The target was flagellar protein FliT from Nitrincola.

Target sequence: MTLMSLAEKLSDLTRQALSYTDARDWAALELLQNEREKLLLQLRDHISERPVQSEQESLRLAEILNQIKDADQGMSQRIERLKAELLDENHDLKKGQRMQKAYKPLG

Starting nanobody, numbered sequentially along the chain: QVQLQESGGGLVQPGGSLRLSCIASGRVSILNLIGWFRQVPGKERTFVSGIYTVGDIPYYVNSVKGRFTISRDRAKNTVYLQMNSLKPEDTAVYYCAAYEVKLSTWYWGQGTQVTVSS

Predicted complex (target, then binder):
Amino acid sequence: MTLMSLAEKLSDLTRQALSYTDARDWAALELLQNEREKLLLQLRDHISERPVQSEQESLRLAEILNQIKDADQGMSQRIERLKAELLDENHDLKKGQRMQKAYKPLG
Amino acid sequence: QVQLQESGGGLVQPGGSLRLSCIASGRVSILNLIGWFRQVPGKERTFVSGIYTVGDIPYYVNSVKGRFTISRDRAKNTVYLQMNSLKPEDTAVYYCAAYEVKLSTWYWGQGTQVTVSS
């Protein structure tokens, strides 16, 4: 399996992760993140088993790893923002429910 | 805007050991690969070993695998190359180098001489 094919797989998983985040499918997102971690371990094993044969290969791997890092950071920020929005929604819902109970106009 | 400074070179006998250090300063968070090249007079600079900063994944060329160990101290922004079982063919100037993917740019240290001779 080539380094570029692994990068393509990780890019595809990143796109799926964004879709699951938008759909708020946290179970699917968790499984997808486990797959991404598994691919990183496969990259580690591949590097450990084979010496890289050229400087160009070394730089390409650095680019792949940076793409993975950037995607993980972007997704983590998106997830934290969405969690904060959901927390605000639940807080506003609870506040609205308390106001409805205390707020009983007779006419 | 990264500066690299090597230390630890010297003269050793075959079979001996040396530990090289590379201190990185400046905008170190932008670096994607930190490692070591070496150059024998009259030849091109060649890669020896490095650490990918994502995952701290070490890498070695075949001629040094098993004899050299690269490691990183994040708190000190320092990368170490432990060189064991040194051979005369390891004699070279060793350069610390760091790569920034965003700008496709290498940053270089000044070099430290390693001489393995009886």
């Amino acid at each position: 399996m080539t380094l570029m094919s692994l990068a393509e797989k990780l890019s595809d998983l990143t796109r799926q992760a964004l879709s699951y985040t938008d759909a708020r499918d946290w179970a699917a997102l968790e499984l997808l993140q486990n797959e991404r971690e598994k691919l990183l371990l496969q990259l580690r094993d591949h590097i450990s088993e084979r010496p890289v044969q050229s400087e160009q290969e070394s730089l390409r791997l650095a680019e792949i790893l940076n793409q993975i890092k950037d995607a993980d950071q972007g997704m983590s920020q998106r997830i934290e923002r969405l969690k904060a929005e959901l927390l605000d929604e639940n807080h506003d819902l609870k506040k609205g429910q308390r106001m409805q109970k205390a707020y009983k106009p007779l006419g | 805007q990264v500066q690299l400074q090597e230390s630890g070179g010297g003269l050793v006998q075959p079979g001996g050991s040396l530990r090289l250090s590379c201190i990185a300063s400046g905008r170190v968070s932008i670096l994607n690969l930190i490692g070591w090249f070496r150059q024998v007079p009259g030849k091109e600079r060649t890669f020896v070993s490095g650490i990918y900063t994502v995952g701290d994944i070490p890498y070695y060329v075949n001629s040094v695998k098993g004899r050299f160990t690269i490691s990183r101290d994040r708190a000190k922004n320092t990368v170490y190359l432990q060189m064991n079982s040194l051979k005369p063919e390891d004699t070279a100037v060793y350069y610390c180098a760091a790569y920034e993917v965003k700008l496709s740019t290498w940053y270089w240290g000044q070099g430290t001489q390693v001489t393995v001779s009886s």

All structures and binding outcomes described here were predicted by computation, and none was measured.

## Design 1: V101N

In the binder's CDR3, V101 rested against target A62, E63 and N66. Under V101N, predicted affinity went down, and the starting nanobody remained the baseline. The variant could not be placed reliably on the target. Asparagine was probably a poor substitute for valine's compact, nonpolar surface.

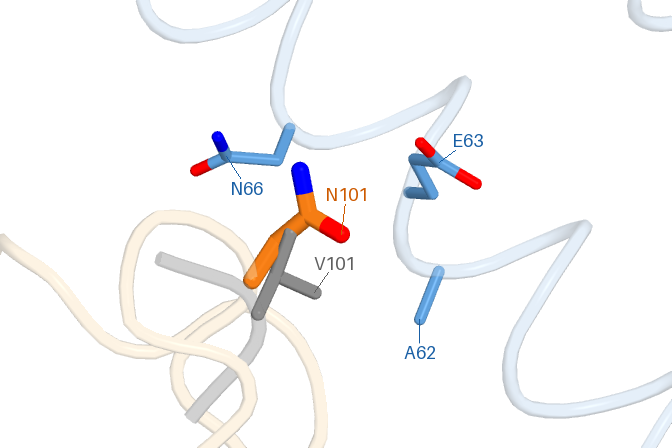
V101N beside target A62, E63 and N66, with the old side chain gray, the new one orange and target residues blue. Each close-up shows one of several predicted models, with close polar atoms joined by dashes; the text follows the consensus of the predictions, so the two can differ.

## Design 2: G55S

G55, in CDR2, formed a hydrogen bond through its backbone to target R44. Against the baseline, G55S was predicted to bind more weakly. No dependable binding geometry emerged, but a small polar side chain may have been ill suited to these surroundings.

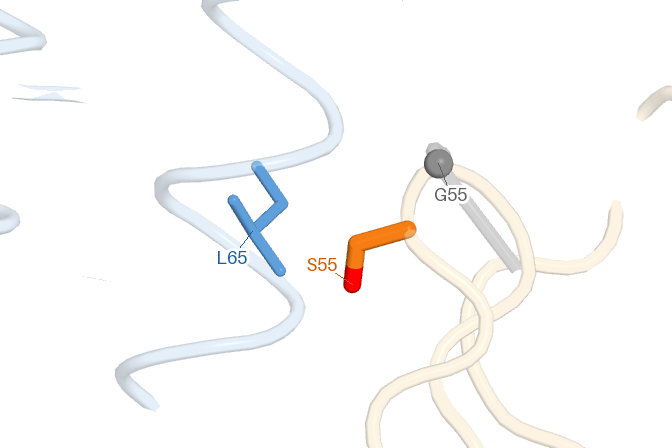
G55S beside target L65.

## Design 3: N32Y

The CDR1 residue N32 both touched and hydrogen-bonded to target N66. Computed affinity after N32Y stood below that of the baseline. The binder's placement became uncertain, perhaps because the bulky ring could not reproduce the amide's short polar contact.

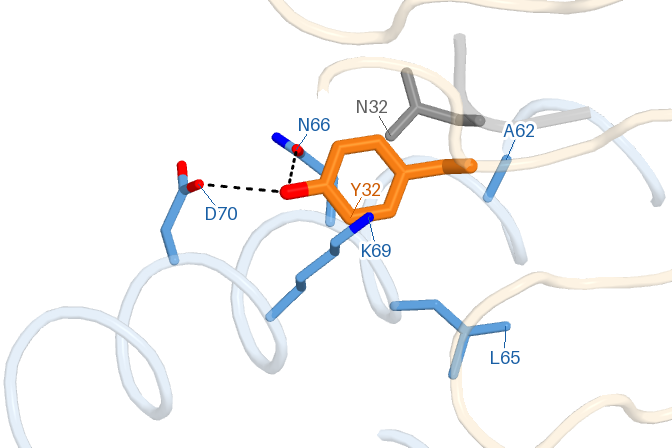
N32Y with target A62, L65, N66, K69 and D70.

## Design 4: Y52R

Y52, in CDR2, lay against target L61, A62 and L65 and hydrogen-bonded to the backbone and side chain of S58. In the Y52R variant, predicted recognition of the target was poorer. Its contacts could not be assigned with confidence. Flexible, charged arginine presumably fitted this largely nonpolar patch less well than a ring.

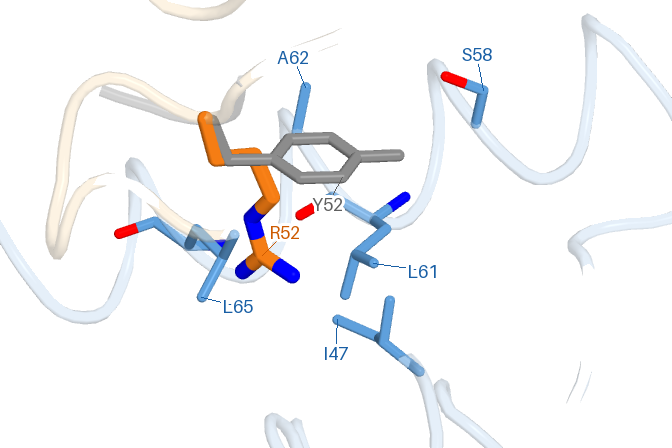
Y52R laid onto the earlier design's pose, with target I47, S58, L61, A62 and L65.

## Design 5: I57L

I57, also in CDR2, touched only target I47. The modelled interaction benefited from I57L, and the variant became the baseline.

Leucine reached target L40, L43 and R44 as well as I47. Elsewhere, binder G55 and R74 gained hydrogen bonds to the target backbone at L106 and G107, respectively. Leucine is the same size as isoleucine but branches farther from the backbone, a shape that apparently matched this helix face better.

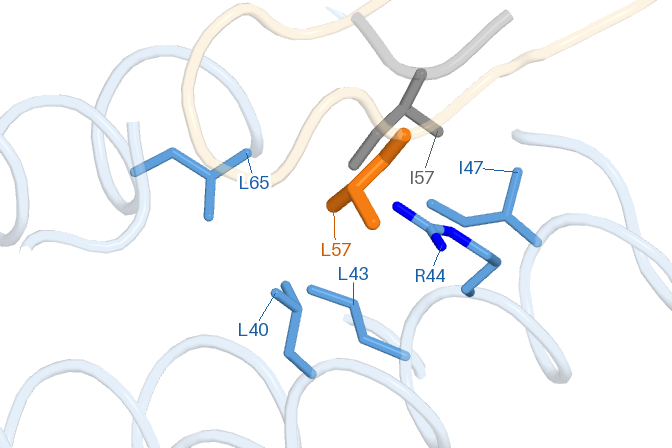
I57L with target L40, L43, R44, I47 and L65.

## Design 6: V54T

The CDR2 residue V54 contacted target L65 and L106. With V54T, which exchanged a methyl group for a hydroxyl, predicted binding moved sharply downward. Threonine touched only L65, and binder G55 lost its backbone bond to L106, although binder L57 gained contact with L65. The loss of both links to the target's C-terminal end may explain the drop.

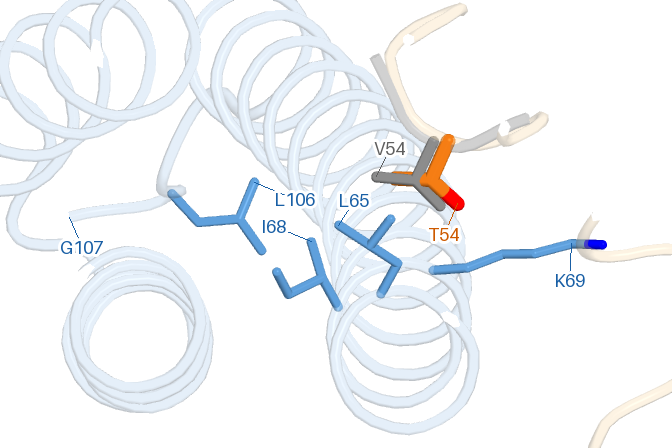
V54T with target L65, I68, K69, L106 and G107.

## Design 7: N32D

N32D replaced the binder amide that hydrogen-bonded to target N66 with a carboxylate. Under this change, predicted affinity fell steeply, and no reliable complex was obtained. Since aspartate preserved the size, the cause was probably its charge or its side chain's inability to donate a hydrogen bond.

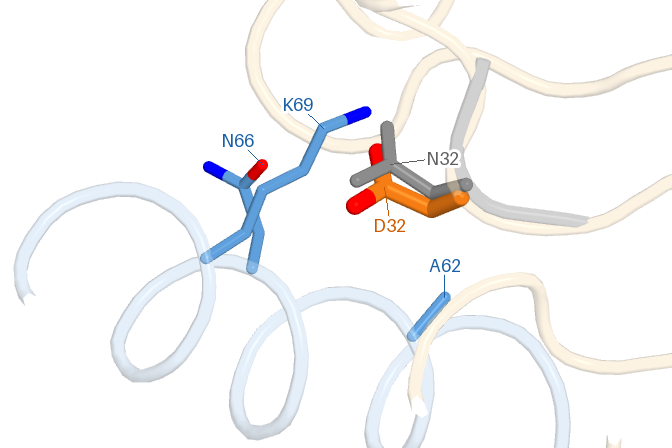
N32D laid onto the earlier design's pose, with target A62, N66 and K69.

## Design 8: G55F

Binder G55 now made backbone hydrogen bonds to target R44 and L106. Compared with the baseline, G55F gave stronger predicted binding, and it was carried forward alongside I57L.

The ring settled against target L40, L65 and I68, the bond to R44 survived, and binder K65 gained a hydrogen bond to the backbone of target E49. The bond to L106 disappeared, as did the contacts of binder S29, L57 and R74 with target K69, L40 and G107, respectively. Covering a hydrophobic patch, which serine could not do, seemingly outweighed these losses.

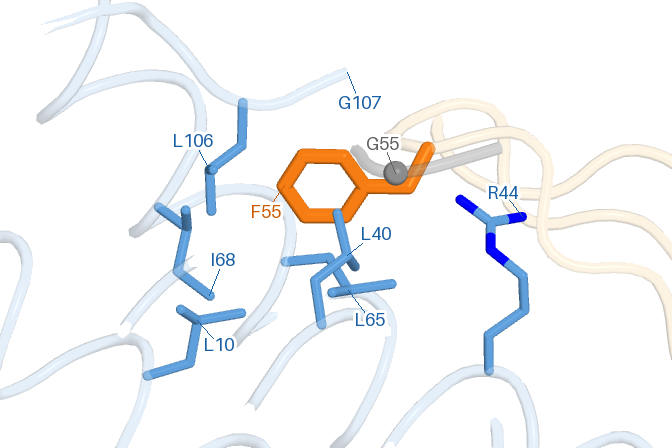
G55F with target L10, L40, R44, L65, I68, L106 and G107.

## Design 9: V54T

In the new baseline, binder V54 touched target L65 and K69. Predicted affinity after V54T stood about level with that of the baseline, and valine was retained. Threonine kept only the L65 contact, while binder V101 gained one with target N66. The change probably cost less than before because this baseline no longer relied on target L106.

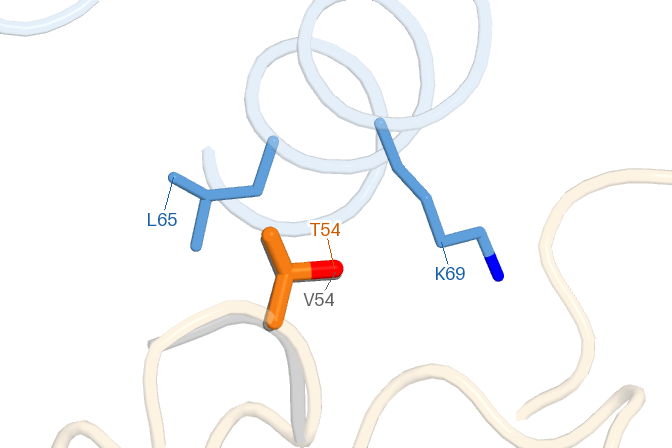
V54T with target L65 and K69.

## Design 10: Y52F

Binder Y52 hydrogen-bonded to the backbone of target S58 and lay against S58, L61, A62 and L65. In the Y52F variant, which lacked only the hydroxyl, modelled recognition was far poorer. The ring still touched all four residues, but the hydrogen bond was gone, as was the one from binder F55 to target R44. The hydroxyl therefore appeared to help anchor CDR2.

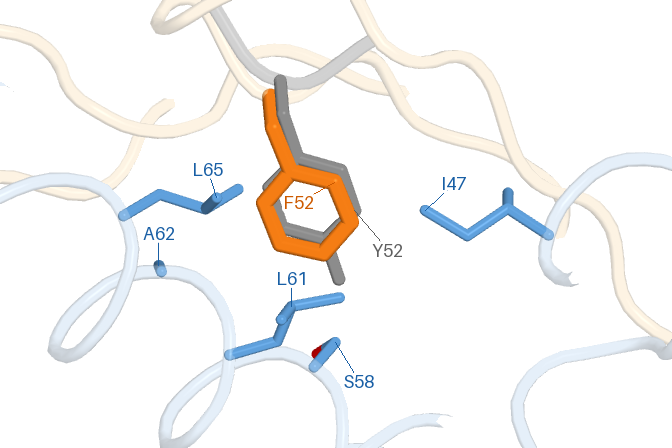
Y52F with target I47, S58, L61, A62 and L65.

## Design 11: L57G

L57G removed the binder side chain that nestled against target L43, R44 and I47. The predicted interaction suffered greatly, and the binding geometry was left unresolved. Glycine probably both emptied a hydrophobic site and loosened the loop.

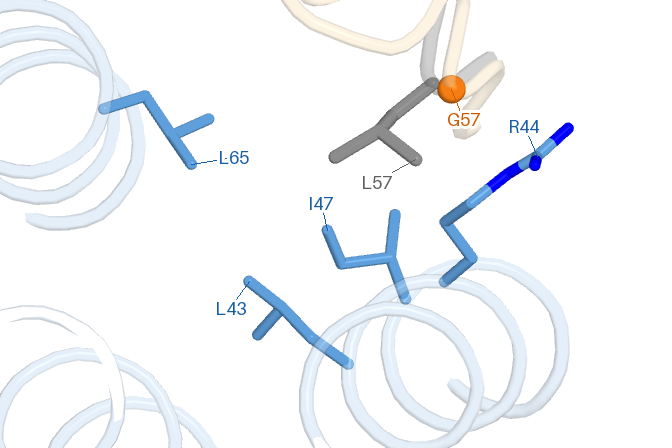
L57G with target L43, R44, I47 and L65.

## Design 12: S29N

S29, in CDR1, only grazed target K69. With S29N, computed binding showed no clear movement, and serine was kept. Asparagine made the same marginal contact, suggesting that neither side chain contributed much.

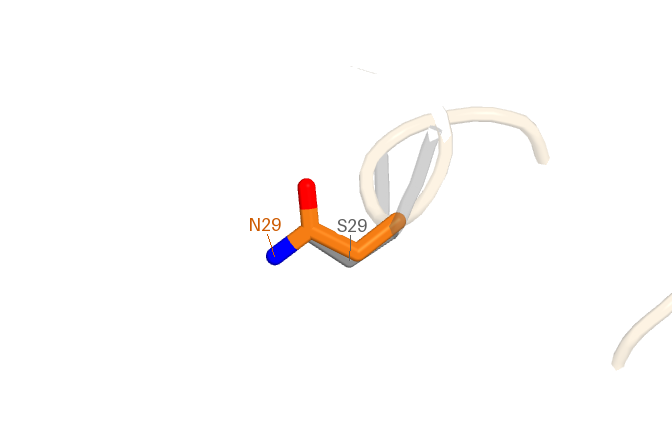
S29N, with no target residue close enough to be drawn.

## Design 13: Y59M

Y59, in CDR2, rested on target I47 and the loop residue V52. Under Y59M, predicted affinity went up, and the change joined the baseline. Methionine kept V52 and exchanged I47 for S58, while the binder's framework residue F47 also came to touch V52. A slimmer, more flexible side chain may have let the target loop fit more closely.

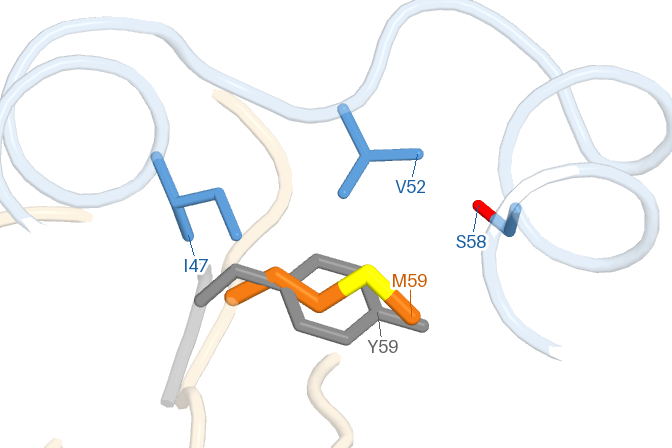
Y59M with target I47, V52 and S58.

## Design 14: F55G

Binder F55 covered target L40, L65 and I68 and bonded through its backbone to R44. Relative to the baseline, the reversion F55G was predicted to bind more weakly.

Glycine kept the R44 bond and recovered the one to L106. The backbones of binder S29 and L31 bonded to target K69, and binder V54 shifted from K69 to I68. However, binder F47 and L57 lost contact with target V52 and L65, respectively. Extra hydrogen bonds apparently did not make up for the lost hydrophobic packing.

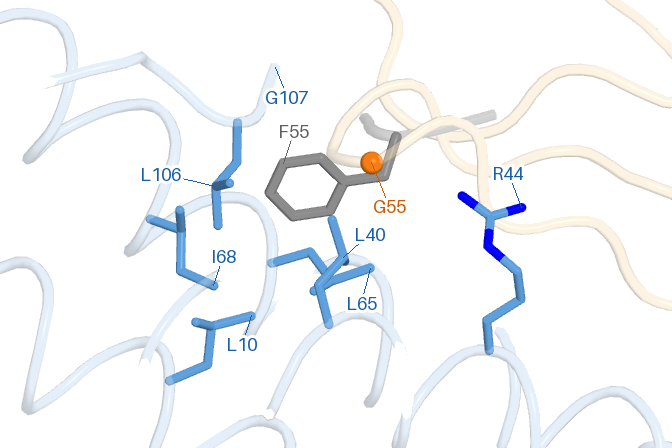
F55G with target L10, L40, R44, L65, I68, L106 and G107.

## Design 15: Y52F

With M59 in place, binder Y52 still bonded to the backbone of target S58 and touched L61, A62 and L65. Expected affinity after Y52F stood far below that of the baseline. This time the variant had no trustworthy placement. A large penalty in two backgrounds strengthened the case for the hydroxyl.

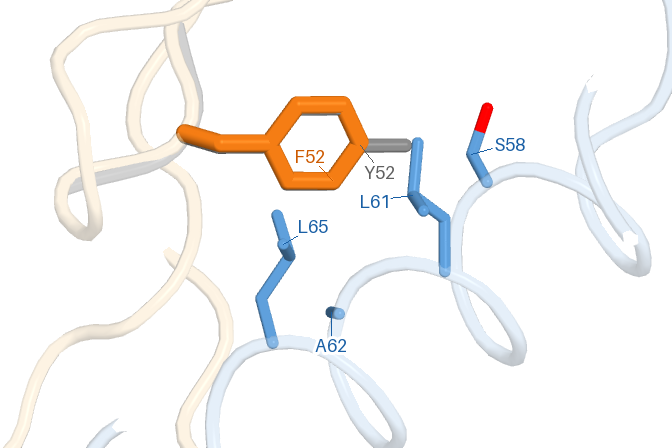
Y52F with target S58, L61, A62 and L65.

## Design 16: L57D

Binder L57 sat among target L43, R44, I47 and L65. In the L57D variant, predicted recognition was much poorer, and the new contacts were uncertain. Although aspartate can pair with arginine, a charge among three hydrophobic residues was probably too costly. As with glycine, leucine's packing was also sacrificed.

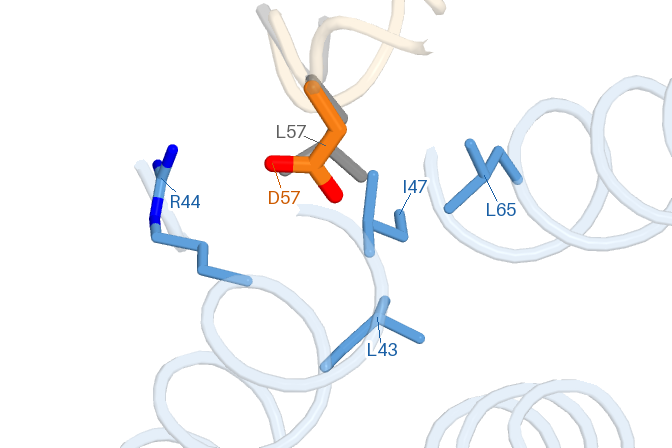
L57D laid onto the earlier design's pose, with target L43, R44, I47 and L65.

## Design 17: L33N

L33, in CDR1, had no consistent contact with the target. The modelled interaction suffered severely with L33N, and no well-defined complex resulted. Direct contacts did not explain the loss, though leucine may have supported the neighboring binding loops.

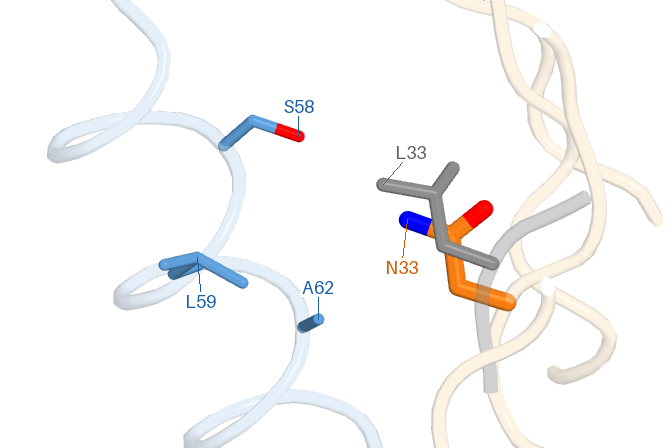
L33N with target S58, L59 and A62.

## Design 18: L33F

L33F replaced the same binder leucine, which lacked a steady target partner, with a larger hydrophobic residue. Predicted binding moved steeply downward, again without a reliable placement. Taken with L33N, this suggested that size and shape mattered here, since hydrophobicity alone was not enough.

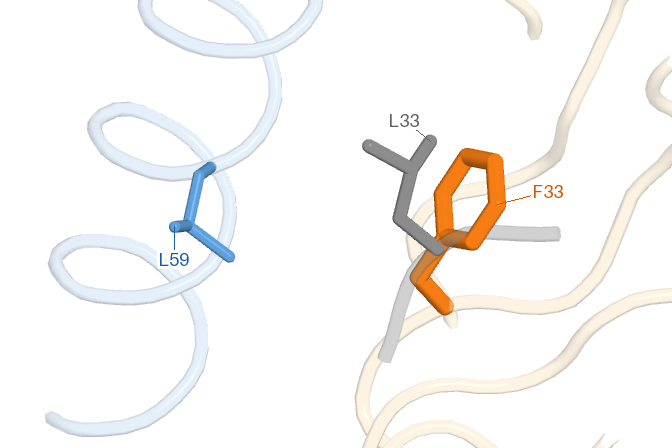
L33F beside target L59.

## The final design

The best design combined G55F, I57L and Y59M, all in CDR2. Its interface was modelled with confidence, and it was predicted to bind far better than the starting nanobody.

Final sequence: QVQLQESGGGLVQPGGSLRLSCIASGRVSILNLIGWFRQVPGKERTFVSGIYTVFDLPMYVNSVKGRFTISRDRAKNTVYLQMNSLKPEDTAVYYCAAYEVKLSTWYWGQGTQVTVSS

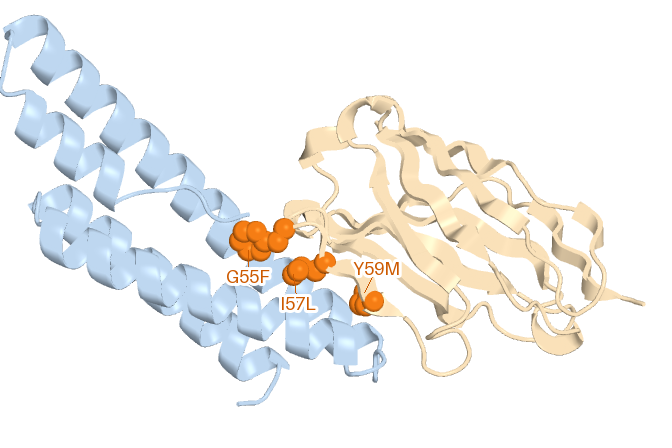
The final complex, with the target pale blue, the binder pale orange and the changed side chains as orange spheres.

## What the predictions favored

Against FliT, the predictions favored a CDR2 that covered the target's hydrophobic helix faces with well-fitted side chains. Phenylalanine at binder position 55 met target L40, L65 and I68, leucine at 57 met L43, R44, I47 and L65, and methionine at 59 met V52 and S58. Tyrosine at 52 supplied both a ring for packing and a hydroxyl for the backbone of target S58.

Around this core, the preferred binder residues were a neutral asparagine at 32 to bond with target N66, a nonpolar valine at 101, and leucine at 33 despite its lack of steady contact. Valine was the safer choice at 54, while 29 accepted serine or asparagine.

The predictions argued against placing charge at 32, 52 or 57, removing the hydroxyl at 52, using very small side chains at 55 or 57, putting aromatic rings at 32 or 33, and making 33 or 101 polar.